Sequence changes in a minibinder against HPr

HPr is a small phosphocarrier protein of the bacterial sugar phosphotransferase system, here from Bacillota.

Target sequence: MIQFQVTVMVEGGLHARPAALLVNRAAQSQSKITLNKGDKQADGRSILGIMTLGVSQGDSLTVRVEGSDEEHVAEVIQQMFSHSL

Starting binder: ERRREERERAKKRREDIRAFKRIAAEANRLLRGRREVRENPDGDPELVRRYNEQLRDYANVFAIARAEFVREFGFPPELLRALLAFRREVARN

The site comprised two largely helical stretches of the target, H15 to N24 and R45 to T52, where nonpolar side chains lay among polar and basic ones. The binder approached it with its first two helices. All structures and effects described here came from computation, and none was measured by experiment. Each mutant was compared with the parent sequence, meaning the best design up to that point. Mutated positions belong to the binder, and target residues are identified as such.

(1) The mutations were D to I at position 57 and Y to F at position 58, in helix 2, where the original residues lay against target R17 and A16, respectively. Carrying both, the binder was predicted to attach less firmly. I57 only grazed target A20, while F58 reached target A16 and R17. Removing polar groups beside an arginine may have cost more than the new contacts elsewhere repaid.

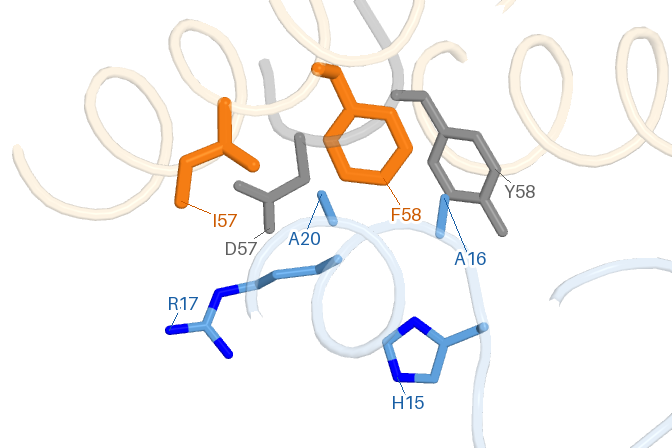
D57I and Y58F near target H15, A16, R17 and A20, with old side chains gray, new ones orange and target residues blue. Only one of the repeated predictions is pictured each time, with dashes for its possible hydrogen bonds; the discussion ignores those that don't recur across predictions.

(2) This mutant combined D to W at position 16 in helix 1 with A to L at position 65. Both original residues touched target L48. Its modelled grip was looser than before. W16 kept that contact, but L65 shifted to target I47, and binder F20 and E68 lost touch with target L48. The added bulk probably crowded this leucine's surroundings.

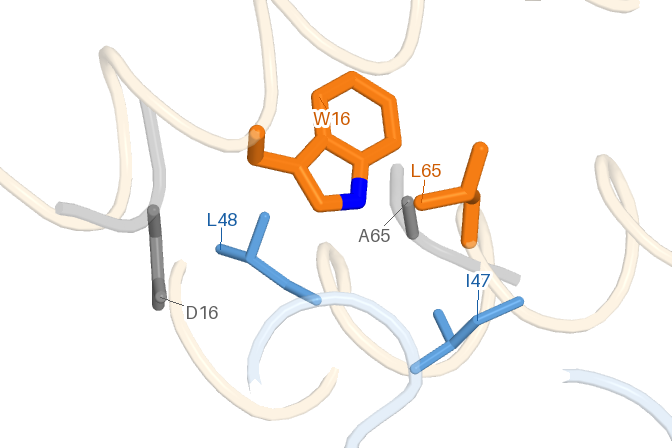
A65L and D16W beside target I47 and L48.

(3) Next came R to K at position 22, which had brushed target M51 and T52, and A to E at position 65, which sat against target L48. Predicted affinity decreased sharply, and no reliable binding arrangement emerged. Burying a carboxylate against leucine is a plausible cause, although the lysine may have contributed.

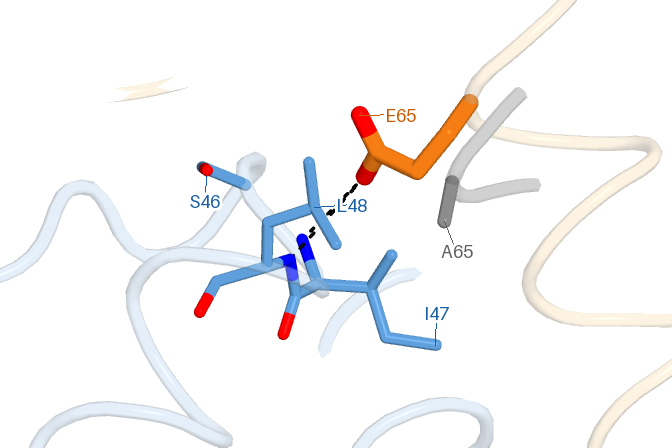
A65E with target S46, I47 and L48.

(4) The mutant carried Q to E at position 54, previously without a steady contact, and A to G at position 65, the neighbor of target L48. It was predicted to attach less firmly. E54 formed a salt bridge with target R17, but G65 scarcely reached target I47 and L48. Glycine removes a packing methyl group and tends to destabilize helices, which may have outweighed the new charge pair.

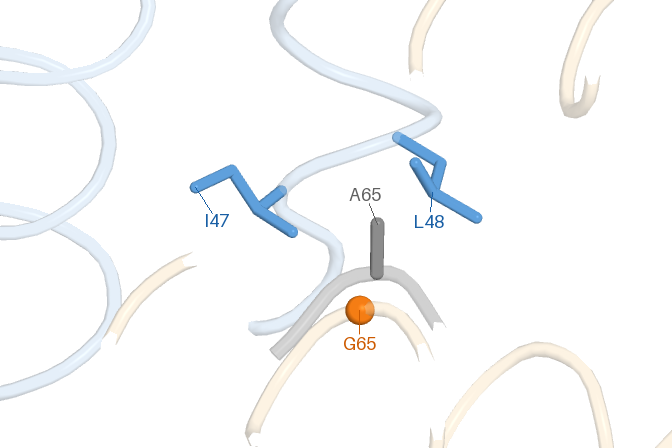
A65G next to target I47 and L48.

(5) The mutations were K to R at position 11, which had no stable target contact, and D to Q at position 57, which rested on target R17. The computed grip was tighter than before, and this mutant became the parent sequence. R11 remained uninvolved and Q57 still lay against target R17. In helix 1, E15 gained contact with target T52 and I23 with target A16, while R22 hydrogen-bonded to the backbone of target M51, although F20 left target L48. Glutamine, polar but more helix-friendly than aspartate, may have helped the binder settle.

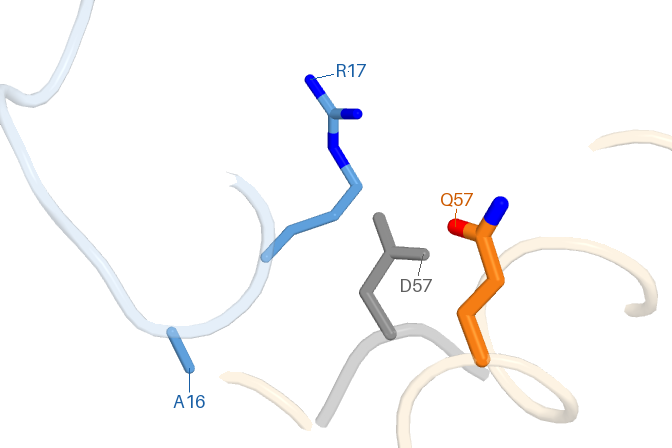
D57Q near target A16 and R17.

(6) Three mutations came together: V to L at position 48, N to T at position 60 and V to A at position 61. Of the original residues, only V61 made even light contact, with target A16, A20 and I47. Predicted affinity decreased. A61 kept those faint contacts, T60 grazed target N24, and the new leucine found no partner. Binder A19 lost target L48, but other contacts appeared, leaving no clear explanation.

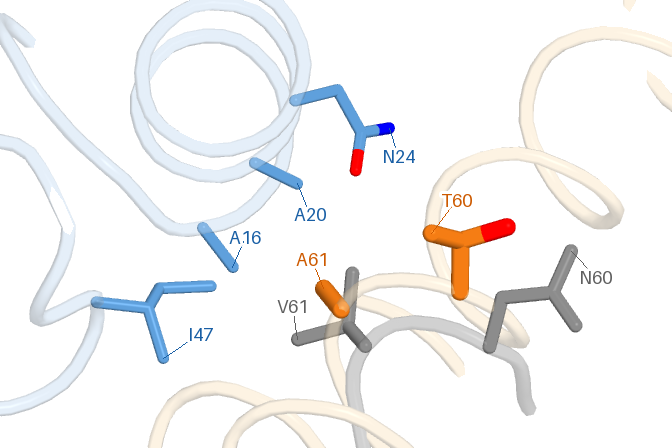
V61A and N60T among target A16, A20, N24 and I47.

(7) This mutant paired E to D at position 26 with A to F at position 65. E26 had lain against target H15 and A16, hydrogen-bonding to the latter's backbone, and A65 had touched target L48. The binder was predicted to attach far less firmly, with no dependable placement. Aspartate may have been too short for the hydrogen bond, or phenylalanine too large for the space.

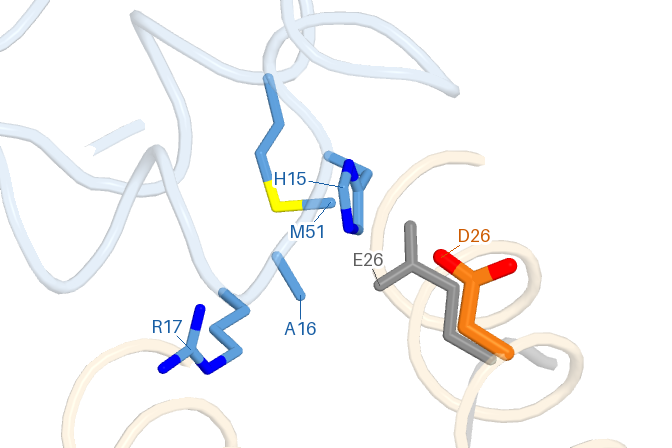
E26D with target H15, A16, R17 and M51.

(8) N to V at position 28, which had no steady contact, accompanied V to A at position 61, which had skimmed target A16, A20 and I47. The modelled grip was tighter, and both mutations entered the parent sequence. V28 made no lasting contact, but A61 settled against target A16, Y58 reached target R17, and N60 hydrogen-bonded to target N24. A smaller residue may have let helix 2 sit closer. Since mutant 6 also contained A61, any benefit apparently depended on its companions, perhaps including the retained N60.

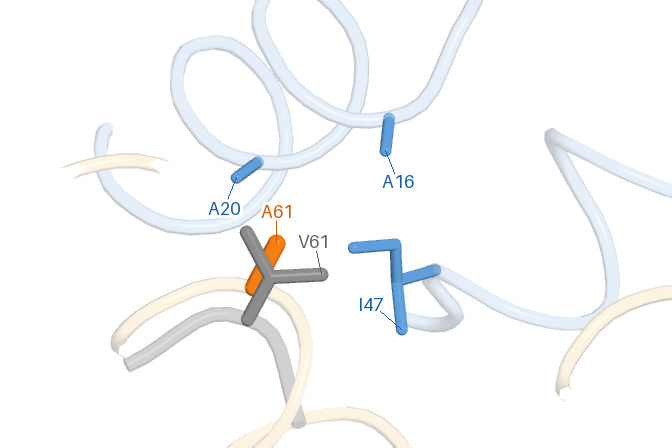
V61A facing target A16, A20 and I47.

(9) The mutations were R to Q at position 22 and E to Q at position 68. R22 had touched target M51 and bonded to its backbone. E68 had lain against target S46 and L48, hydrogen-bonding to S46 and the backbone of target I47. Predicted affinity decreased greatly, and no trustworthy complex was obtained. A carboxylate can accept hydrogen bonds through both oxygens at the start of a helix, an arrangement that glutamine probably imitated poorly. The loss of arginine could also have mattered.

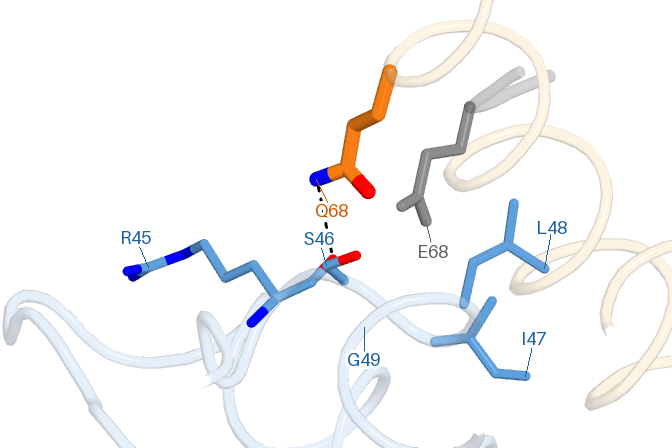
E68Q beside target R45 through G49.

(10) This mutant carried R to Y at position 22, E to Q at position 26 and E to V at position 68. The original residues had bonded to the target backbone at M51, A16 and I47, respectively. Much weaker attachment was predicted, again without a credible placement. Three polar anchors changed at once, and valine's side chain cannot hydrogen-bond at all, so the cost could not be assigned to one.

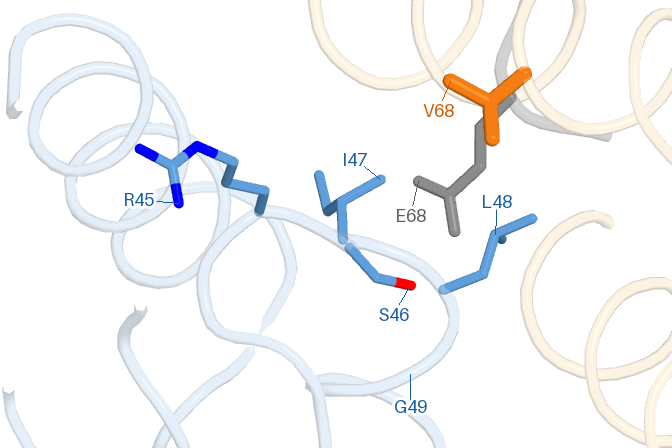
E68V, laid onto the parent's pose, beside target R45 through G49.

(11) I to L at position 23 was combined with I to L at position 64. I23 had touched target A16 and M51, and I64 target I47. The computed grip was far looser than before. L23 kept both partners, whereas L64 left target I47 and merely brushed target V23 and N24. With size and polarity unchanged, side-chain shape was the likely issue, though either position could have been responsible.

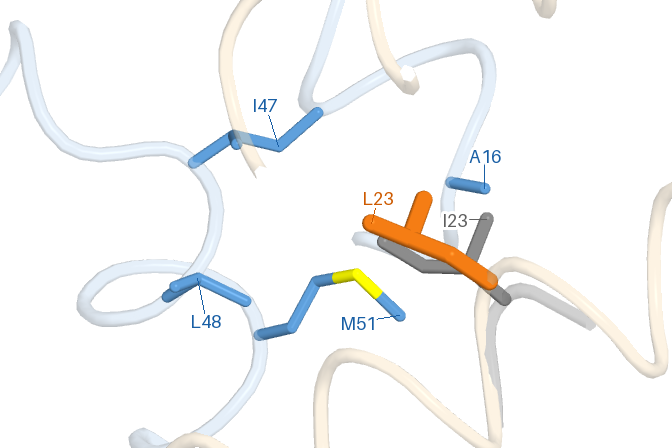
I23L among target A16, I47, L48 and M51.

(12) The mutant combined R to K at position 22, the partner of target M51, with E to K at position 26, the partner of target H15 and A16. Predicted affinity fell steeply. K22 hardly touched target M51, K26 had no steady contact, and the bond from N60 to target N24 disappeared. Lysine's charged amine cannot accept a backbone hydrogen bond as glutamate does, and it apparently substituted poorly for arginine too.

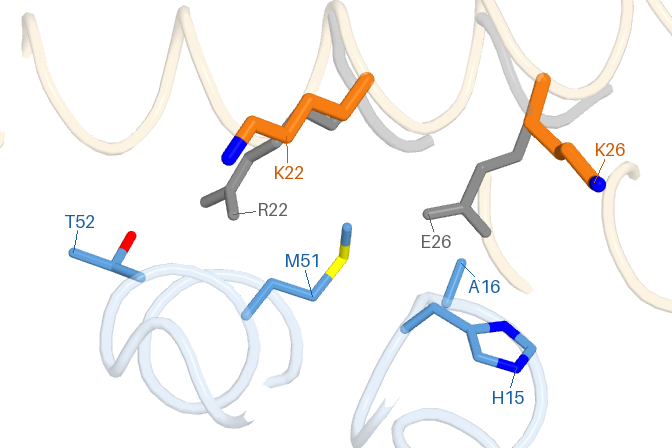
R22K and E26K near target H15, A16, M51 and T52.

(13) The mutations were R to W at position 22, which had bonded to target M51, and F to Y at position 69, which had rested on target L48. The binder was predicted to attach much less firmly, and its position remained uncertain. Tryptophan lacks arginine's flexible reach, while tyrosine may have brought a hydroxyl into nonpolar surroundings.

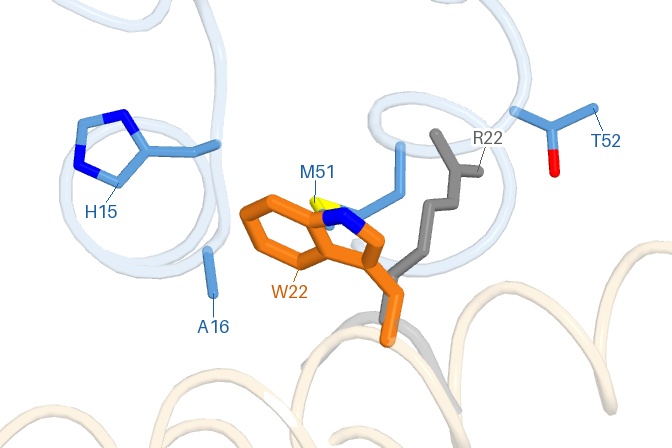
R22W, laid onto the parent's pose, near target H15, A16, M51 and T52.

(14) D to A at position 16 altered a neighbor of target L48, and E to N at position 26 altered the partner of target H15 and A16. The modelled grip was much looser. A16 of the binder only grazed target L48, and N26 had no stable partner. Binder A19 shifted from target L48 to M51, and contacts made by R22 and N60 were lost. Both replacements were probably too short to hold helix 1 in place.

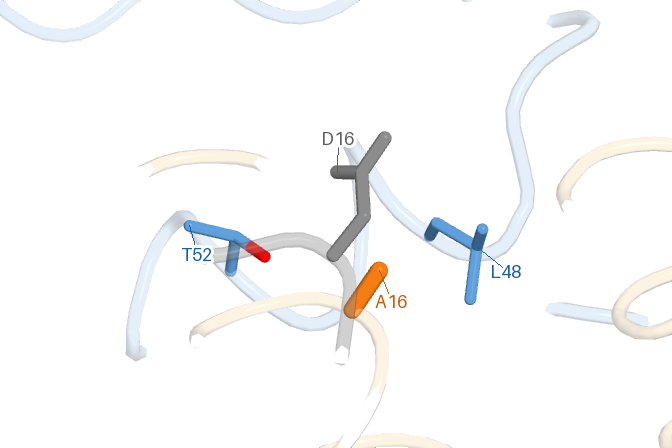
D16A near target L48 and T52.

(15) The mutant carried E to Q at position 15, I to L at position 64 and R to A at position 92 in helix 3. E15 had touched target T52, I64 target I47, and R92 nothing consistently. Predicted affinity increased, and all three joined the parent sequence. Q15 only brushed target T52 and A92 made no steady contact, but L64 spanned target A20, V23 and I47. E68 added a hydrogen bond to the backbone of target L48. Broader nonpolar packing plausibly helped. The contrast with mutant 11 suggested that L64 needed I23 retained, though the other mutations also differed.

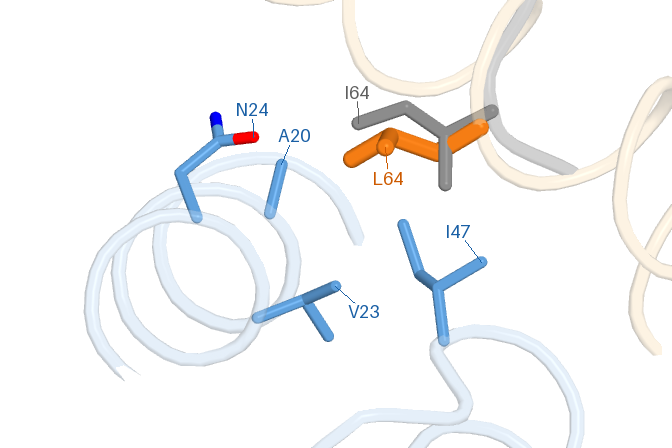
I64L among target A20, V23, N24 and I47.

(16) I to V at position 23, against target A16 and M51, was paired with E to Y at position 26, against target H15 and A16. Far weaker attachment was predicted. V23 kept its partners and Y26 touched target H15, but the backbone bond to target A16 vanished, along with contacts made by R22 and N60. Aromatic packing seemingly could not replace that bond, and the smaller valine may have added to the loss.

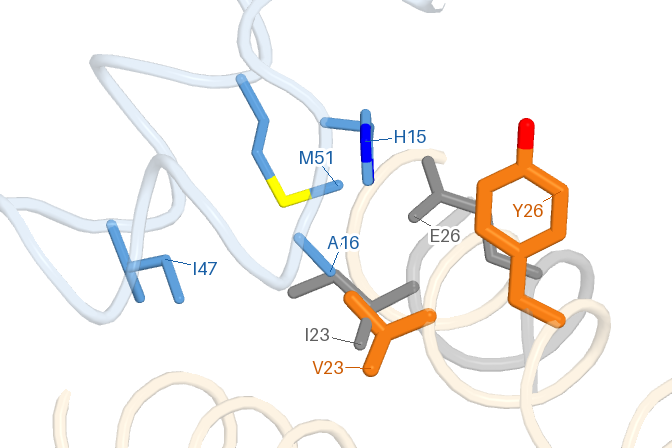
I23V and E26Y with target H15, A16, I47 and M51.

(17) The mutations were E to Q at position 26, the partner of target H15 and A16, and Q to D at position 54, which lacked a steady contact. The computed grip was looser than before. Q26 preserved the backbone bond but no longer lay against target H15. D54 formed a salt bridge with target R17, and Y58 hydrogen-bonded to target H15. A neutral amide may have been the weaker anchor. As in mutant 4, the salt bridge did not secure a gain.

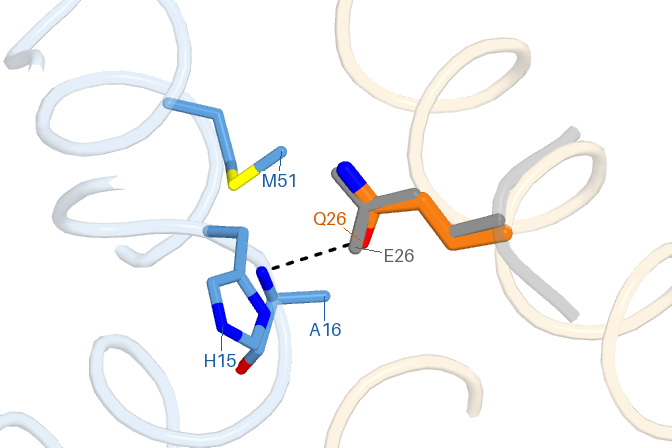
E26Q near target H15, A16 and M51.

The best design was mutant 15, carrying K11R, E15Q, N28V, D57Q, V61A, I64L and R92A. It was predicted to bind far better than the starting binder, with a confidently modelled interface.

Final sequence: ERRREERERARKRRQDIRAFKRIAAEAVRLLRGRREVRENPDGDPELVRRYNEQLRQYANAFALARAEFVREFGFPPELLRALLAFRREVAAN

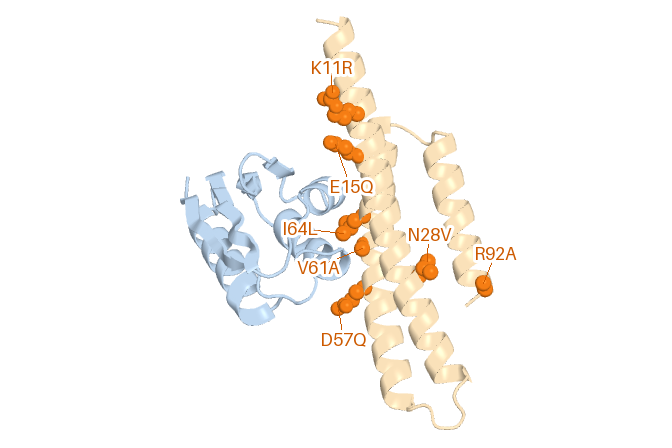
The final complex, with the target pale blue, the binder pale orange and side chains that differ from the start as orange spheres.

The predictions favored a close-fitting nonpolar center held by hydrogen bonds to the target backbone, although mutations always came in groups and individual preferences remain inferences. Three long, charged binder residues served as anchors: R22 at target M51, E26 at target A16, and E68 at target S46, I47 and L48. Between them, the favored shapes were isoleucine at 23 against target A16 and M51, leucine at 64 across target A20, V23 and I47, and alanine at 61 and 65. Binder D16, A19, A65 and F69 surrounded target L48. At the edge, polar Q57 and Y58 met target R17, and N60 bonded to target N24.

The predictions disfavored shortening, neutralizing or otherwise replacing the anchors, reshaping I23, and putting bulk, charge or glycine at position 65. An added salt bridge to target R17 did not compensate for disturbing these positions.